Engineer: A phenylalanine sits on a helix of this target, the ribonuclease P protein component from Eggerthellaceae, among serines and threonines. How does a nanobody cover it?

The target: MRNTIKSSTEISSIFTHGKRYNTSGMTLIVLDAQHGPSGRVAFIAGKKNGNAVWRNAAKRRMRALCADFGGSISGLDIVFLAKRRILQLPYQKLQNEGMKIMRSLRKEEAQRNEQEA

The starting nanobody: EVQLVESGGGLVQTGGSLRLSCTASGSLFDALYMGWYRQVPGTQYELVAGIIVDGTIIYEDSVKGRFTISRDNAKNTLYLQMNSLKPEDTGMYYCAGNWESQTWASWGQGTQVTVSS

Co-folded model of the target and the binder:
Amino acid sequence: MRNTIKSSTEISSIFTHGKRYNTSGMTLIVLDAQHGPSGRVAFIAGKKNGNAVWRNAAKRRMRALCADFGGSISGLDIVFLAKRRILQLPYQKLQNEGMKIMRSLRKEEAQRNEQEA
Amino acid sequence: EVQLVESGGGLVQTGGSLRLSCTASGSLFDALYMGWYRQVPGTQYELVAGIIVDGTIIYEDSVKGRFTISRDNAKNTLYLQMNSLKPEDTGMYYCAGNWESQTWASWGQGTQVTVSS
């Protein structure tokens, strides 16, 4: 079950201070958790890439992908940002590319937690 | 990397107005996020206003109704119209933005706003 980022200020902070990870169909922007140790997610589709129908479909796809990735990552706030072609690419390609990033992030977080006193 | 240059700061009396400008070397149409931050020396950066790629506009509560963020894509310029200025608005104002082409956000060098009693 994913925790959703509800604060516009916190989403703004992710865009400003977070690290971007690109795939062919979406961008992930990652920042250390801003409120406690829980991880949270948000899904954003820009108006320049499509109308409201496209934006809603893109966000639905990213929610499904996020669930496939195992949801949020403890210790991280992550924005999923749709690229124009997200609805045109094979789902499995999106799945494989995103999973690589999410696995890497989970590994880094696990190692960081083990190293802290 | 996209370069950002702020201008329009200065000294103004309480109740006055200023218009800040931030010119980008890259396309504002392609920006994922653009925002204004401010800082009094020795404090943390405070979000003032931001525009997210999905069209969401964010204002910090103390500036709502007084400040307006806008942009002119043809001029690659982000604006902050500041009305009804108060001494509490004094600080260094920074423009920040995030682009798909770069890993980290870009920041300008800042423009000083000083509001006298």
């Amino acid at each position: 079950m994913r925790n959703t980022i509800k604060s516009s200020t916190e989403i703004s902070s992710i865009f400003t201070h977070g690290k971007r990870y690109n795939t062919s169909g979406m961008t992930l922007i990652v920042l250390d958790a801003q409120h406690g140790p829980s991880g949270r997610v948000a899904f954003i589709a820009g108006k320049k890439n499509g109308n409201a129908v496209w934006r809603n479909a893109a966000k639905r796809r990213m929610r499904a992908l996020c669930a496939d990735f195992g949801g949020s990552i403890s210790g991280l706030d992550i924005v999923f940002l749709a690229k124009r072609r997200i609805l045109q690419l094979p789902y499995q390609k999106l799945q494989n590319e995103g999973m690589k990033i999410m696995r890497s992030l989970r590994k880094e977080e696990a190692q960081r937690n083990e190293q802290e006193a | 990397e996209v370069q950002l240059v702020e201008s329009g700061g200065g000294l103004v009396q309480t109740g006055g107005s200023l218009r800040l400008s931030c010119t980008a070397s890259g396309s504002l149409f392609d920006a994922l996020y653009m925002g204004w931050y401010r800082q009094v020396p020795g404090t943390q950066y405070e979000l003032v206003a931001g525009i997210i790629v999905d069209g969401t506009i964010i204002y910090e509560d103390s500036v709502k109704g007084r400040f307006t963020i806008s942009r002119d894509n043809a001029k690659n310029t982000l604006y902050l119209q500041m009305n009804s200025l108060k001494p509490e608005d004094t600080g260094m104002y920074y423009c920040a933005g995030n682009w798909e082409s770069q890993t980290w956000a870009s920041w300008g060098q800042g423009t000083q706003v000083t509001v006298s009693s």

Analyst: That is F15, numbering each chain sequentially rather than by an antibody scheme. The nanobody's L32, Y33 and I52 rest against it, while CDR2 reaches the target's K47 and CDR3 runs along its K19 and R20. Every structure and outcome here comes from a computer model, with nothing measured. Swaps are always in the nanobody, and each mutant is compared with the template, the best design so far.

Engineer: What does I58V do in CDR2?

Analyst: It is expected to help, and becomes the template. Isoleucine touches the target's S8, while valine touches both S8 and T9. The shorter branched side chain may sit more comfortably against the helix.

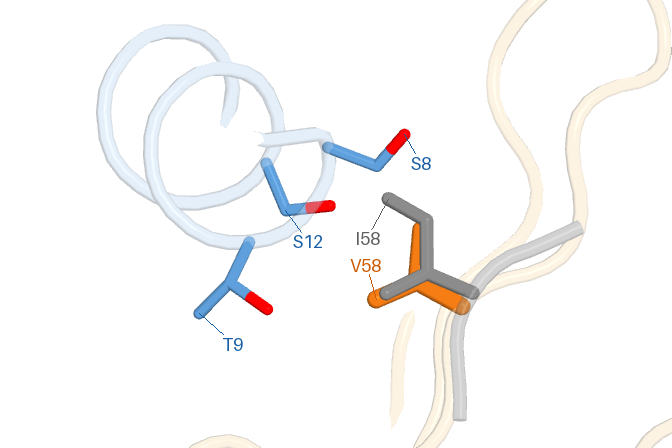
I58V near S8, T9 and S12, with the old side chain gray, the new one orange and target residues blue. The close-ups each come from a single predicted structure, whose polar contacts are dashed; the description keeps to bonds found in a majority of the models.

Engineer: And Y33Q+S101F?

Analyst: Predicted binding is weaker. In CDR1, Q33 keeps contact with the target's F15 and hydrogen-bonds to S12 and T16, but gives up the ring that lay against S12. In CDR3, S101 only grazed the target's R20, and F101 finds no lasting partner. Either swap could be responsible.

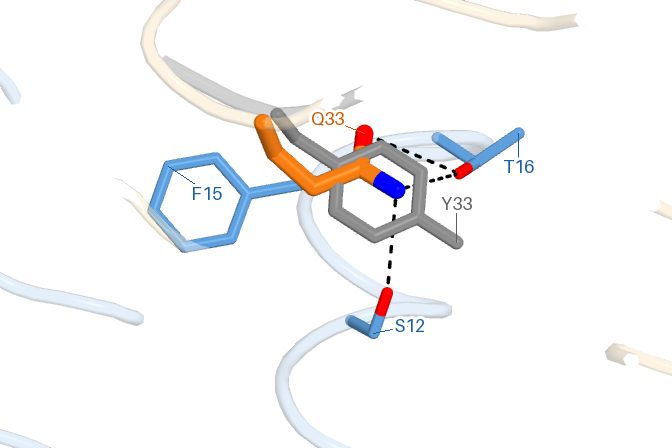
Y33Q beside the target's S12, F15 and T16.

Engineer: What about D54L+T56Y, both in CDR2?

Analyst: This mutant is expected to be a much weaker binder. In the template, D54 lies against the target's I44 and T56 skims S8. The mutant cannot be placed reliably, so there are no new contacts to explain the drop.

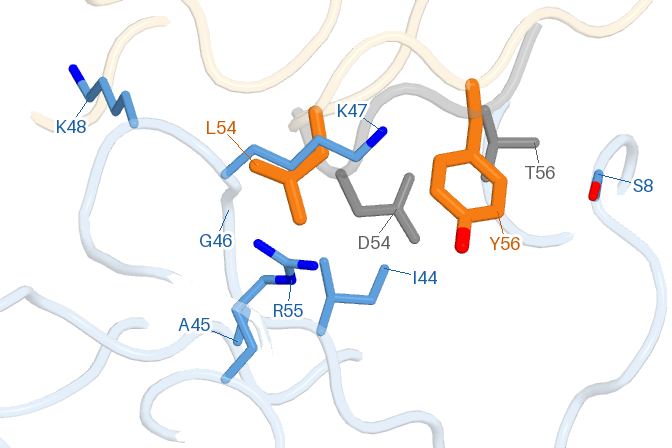
D54L+T56Y laid onto the template's pose, near the target's S8, I44 to K48 and R55.

Engineer: How does Y33I+T56R fare?

Analyst: The pair is expected to hurt. I33 still meets the target's S12 and F15, and R56 hydrogen-bonds to S8. Farther away, however, the nanobody's T103 loses its contact with K19 and its backbone bond to R20. That may outweigh the gain, though neither swap can be singled out.

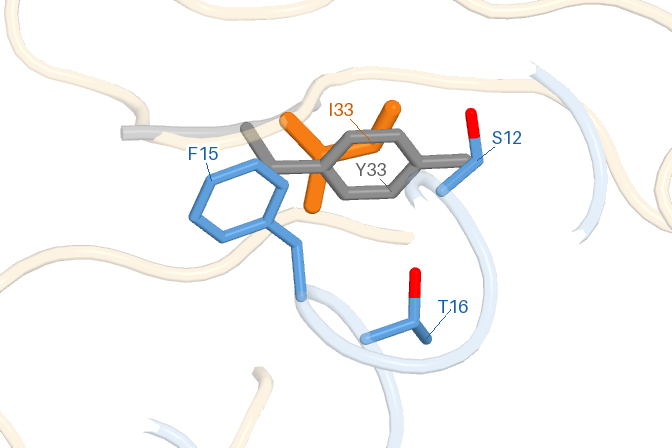
Y33I beside the target's S12, F15 and T16.

Engineer: And F29Y+G55L?

Analyst: It is predicted to bind more tightly, so both swaps enter the template. In CDR1, Y29 keeps the ring against the target's K48 and adds a hydrogen bond through its backbone. In CDR2, L55 covers G46 and K47, where glycine hardly reached. The nanobody's Y33 also gains a bond to S12. The credit can't be divided.

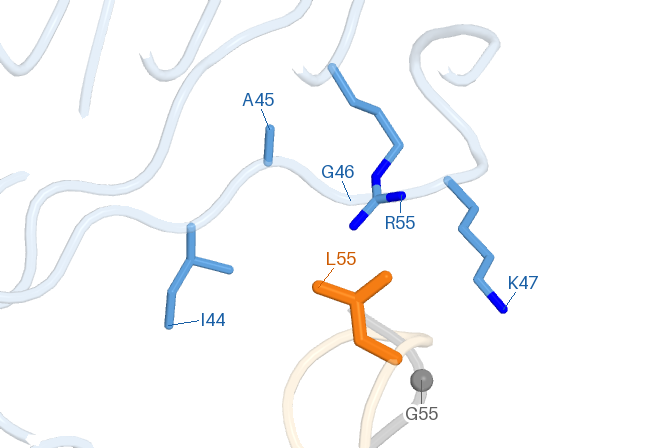
G55L near the target's I44 to K47 and R55.

Engineer: What happens with D54S?

Analyst: It is predicted to destabilize the complex severely. D54 now nestles against the target's G46 and K47 and hydrogen-bonds to the backbone of K47 and K48. Serine holds none of this, probably because it is too short and lacks the carboxylate to accept those bonds. The nanobody's Y33 also loses its bond to S12.

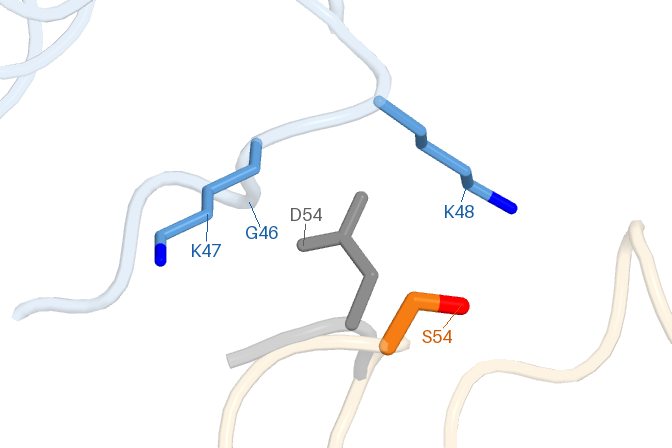
D54S beside the target's G46, K47 and K48.

Engineer: And D54H+E100D?

Analyst: Predicted binding weakens. H54 touches the target's K48 but lacks aspartate's bonds to the loop. In CDR3, D100 trades a backbone bond to R20 for one to N22 and forms a salt bridge with R20. Given D54S, position 54 is the likelier cause, but that is an inference.

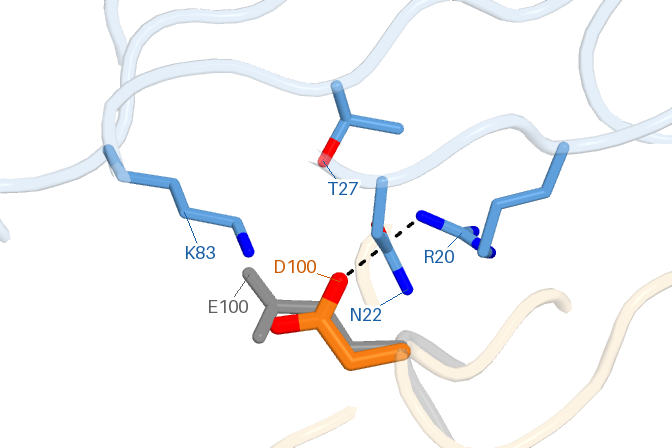
E100D among the target's R20, N22, T27 and K83.

Engineer: What does W99F do in CDR3?

Analyst: Predicted binding is about the same, and the template keeps W99. Tryptophan bonds to the target's R20 through its backbone, while phenylalanine just brushes R20. Neither ring seems to contribute much.

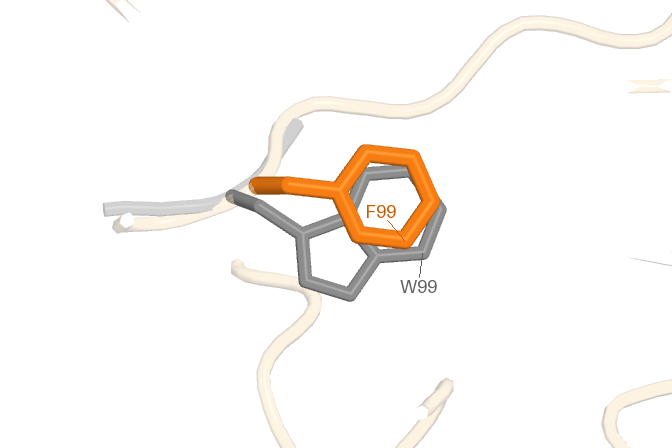
W99F, with no target residue close enough to draw.

Engineer: And its neighbor, with N98L?

Analyst: That is predicted to stabilize the complex, and it joins the template. Asparagine touches the target's F15 and hydrogen-bonds to its backbone. Leucine gives up the bond but contacts both F15 and I29. Burying these hydrophobic side chains appears to be worth more, even though the nanobody's D54 loosens from the loop.

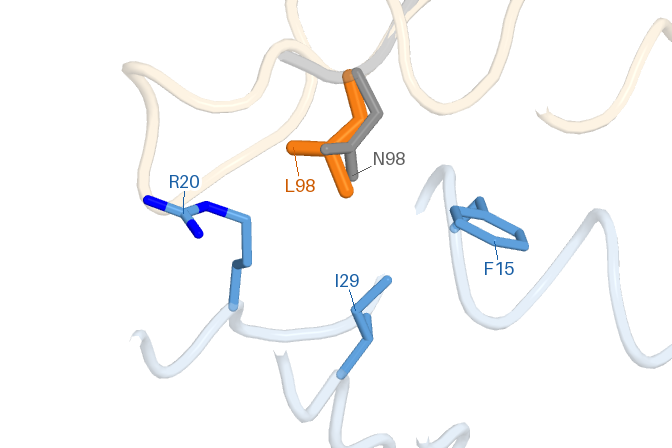
N98L beside the target's F15, R20 and I29.

Engineer: What about D54N?

Analyst: It is expected to make little difference, so aspartate stays. In this template D54 only skims the target's K47, and N54 leans on I44 instead. Asparagine's similar shape may suffice, or there may simply be less to lose in this pose.

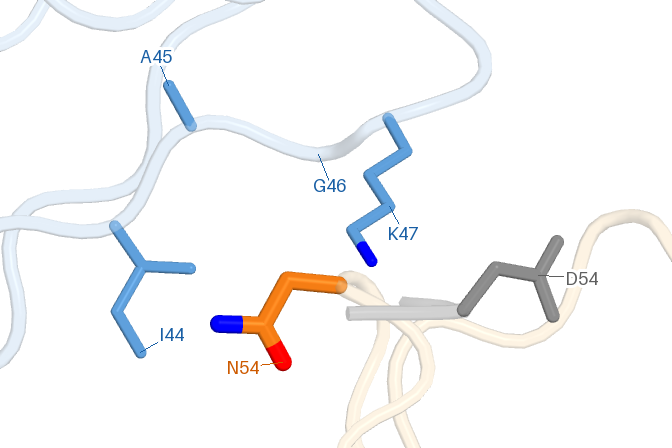
D54N near the target's I44 to K47.

Engineer: How does L55V turn out?

Analyst: It is expected to be a stronger binder and becomes the template. Leucine presses on the target's K47, whereas valine lightly touches I44 through K47 and R55. The nanobody's D54 regains G46 and its bond to K47's backbone, and I52 regains S8. The smaller side chain probably lets its neighbors settle.

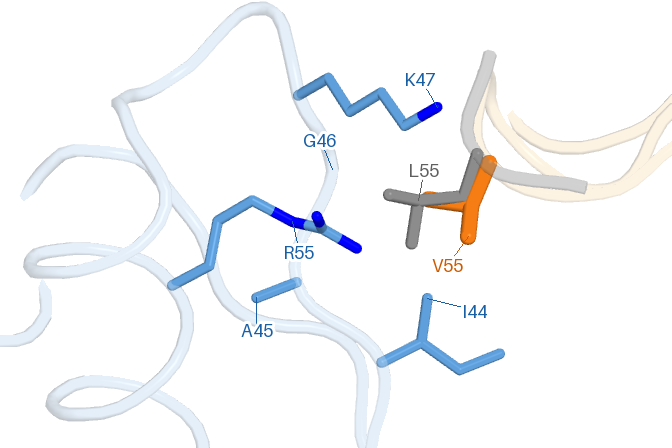
L55V near the target's I44 to K47 and R55.

Engineer: And Y29F+W104R?

Analyst: Predicted binding is essentially unchanged, and neither swap is kept. F29 makes the same contacts with the target's K48 as tyrosine, suggesting the hydroxyl is dispensable. In CDR3, R104 keeps tryptophan's contact with K19 but loses G18.

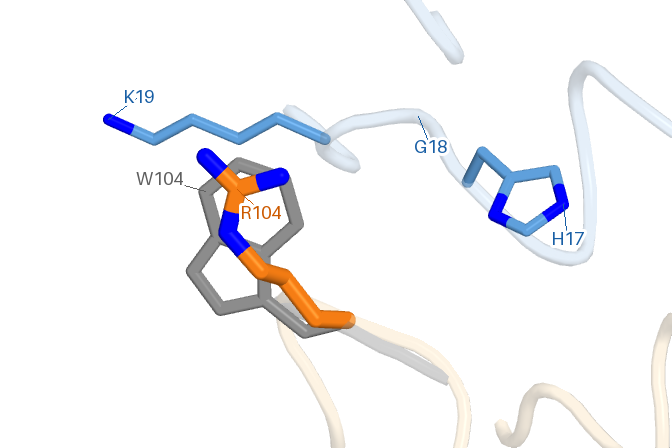
W104R beside the target's H17, G18 and K19.

Engineer: What comes of V58T+S101I?

Analyst: The mutant is predicted to bind more weakly. T58 touches the target's S8 as valine does, and I101 stays as marginal to R20 as serine. Elsewhere, the nanobody's L32 loses F15, and I52 loses S8 and I11. Looser helix packing may explain it, but either swap could be the cause.

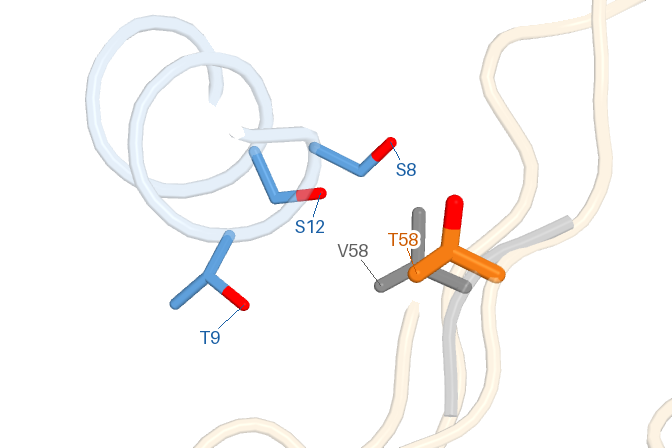
V58T near the target's S8, T9 and S12.

Engineer: And V55F?

Analyst: It is expected to hurt. Phenylalanine replaces valine's light contacts by leaning on the target's K47, and the nanobody's D54 loses G46 and its bond to K47's backbone. This resembles the leucine template before L55V, so bulk here may crowd the aspartate.

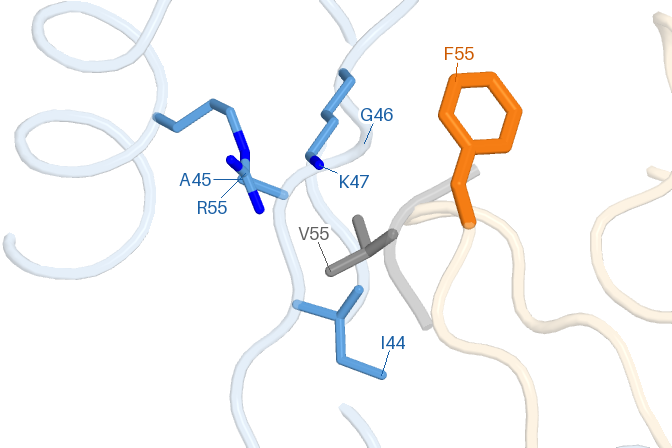
V55F near the target's I44 to K47 and R55.

Engineer: What does Y33R do?

Analyst: Predicted binding is far weaker. Tyrosine spans the target's S12, F15 and T16 and hydrogen-bonds to S12. With arginine, no dependable arrangement emerges. A flexible, charged side chain plausibly suits this uncharged patch poorly, and the mutants carrying glutamine or isoleucine also point toward a need for the ring.

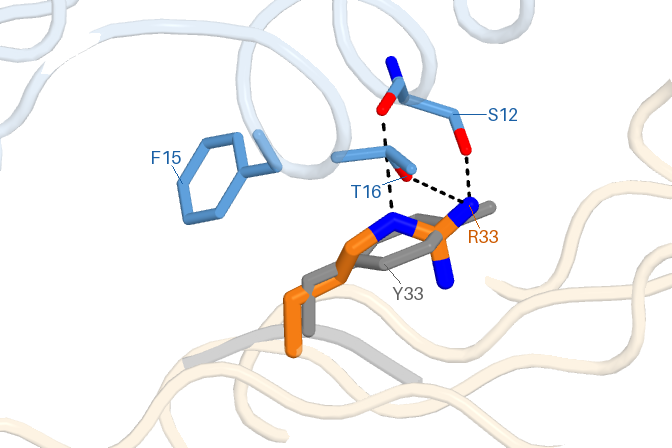
Y33R beside the target's S12, F15 and T16.

Engineer: And I52T in CDR2?

Analyst: It is predicted to destabilize the complex. Isoleucine reaches the target's S8, I11 and F15, but threonine keeps only F15, and the nanobody's D54 slips off G46 and K47. Threonine seems too small and polar to fill this hydrophobic space.

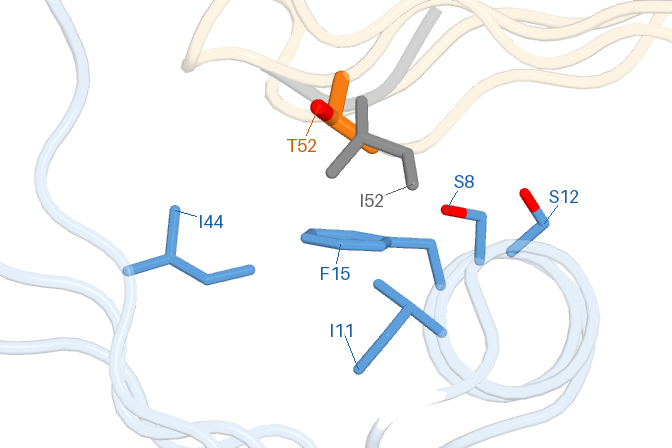
I52T among the target's S8, I11, S12, F15 and I44.

Engineer: Which design is best overall?

Analyst: The one carrying F29Y+G55V+I58V+N98L. It is predicted to bind much more tightly than the start, with a confidently modelled interface.

Its sequence: EVQLVESGGGLVQTGGSLRLSCTASGSLYDALYMGWYRQVPGTQYELVAGIIVDVTIVYEDSVKGRFTISRDNAKNTLYLQMNSLKPEDTGMYYCAGLWESQTWASWGQGTQVTVSS

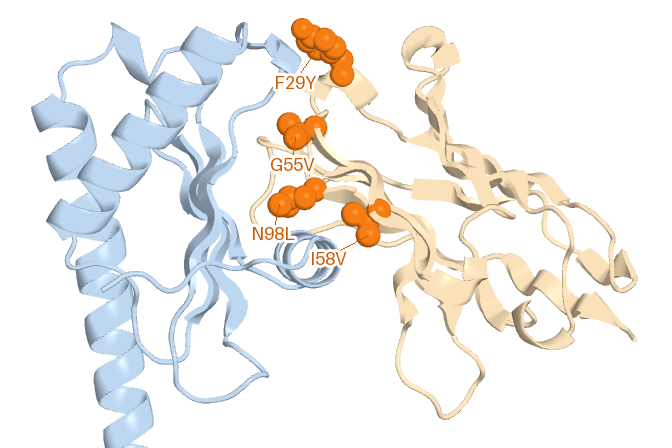
The final complex, target pale blue and nanobody pale orange, with side chains that differ from the start as orange spheres.

Engineer: So what does this target want from a binder?

Analyst: The predictions favor hydrophobic cover around its F15, supplied by the nanobody's L32, I52 and L98, with Y33 lying along the helix and compact V58 beside S8. At the target's G46 to K48 loop, they favor aspartate at 54 to bond with the backbone, though asparagine is tolerated in one template, and valine next door at 55. Either tyrosine or phenylalanine at 29 can meet K48. CDR3 holds R20 mainly through backbone bonds, and position 99 accepts a smaller ring.

They disfavor arginine at 33, threonine at 52, serine at 54 and phenylalanine at 55. Adding hydrogen bonds or a salt bridge does not guarantee stronger predicted binding, especially when contacts elsewhere are lost.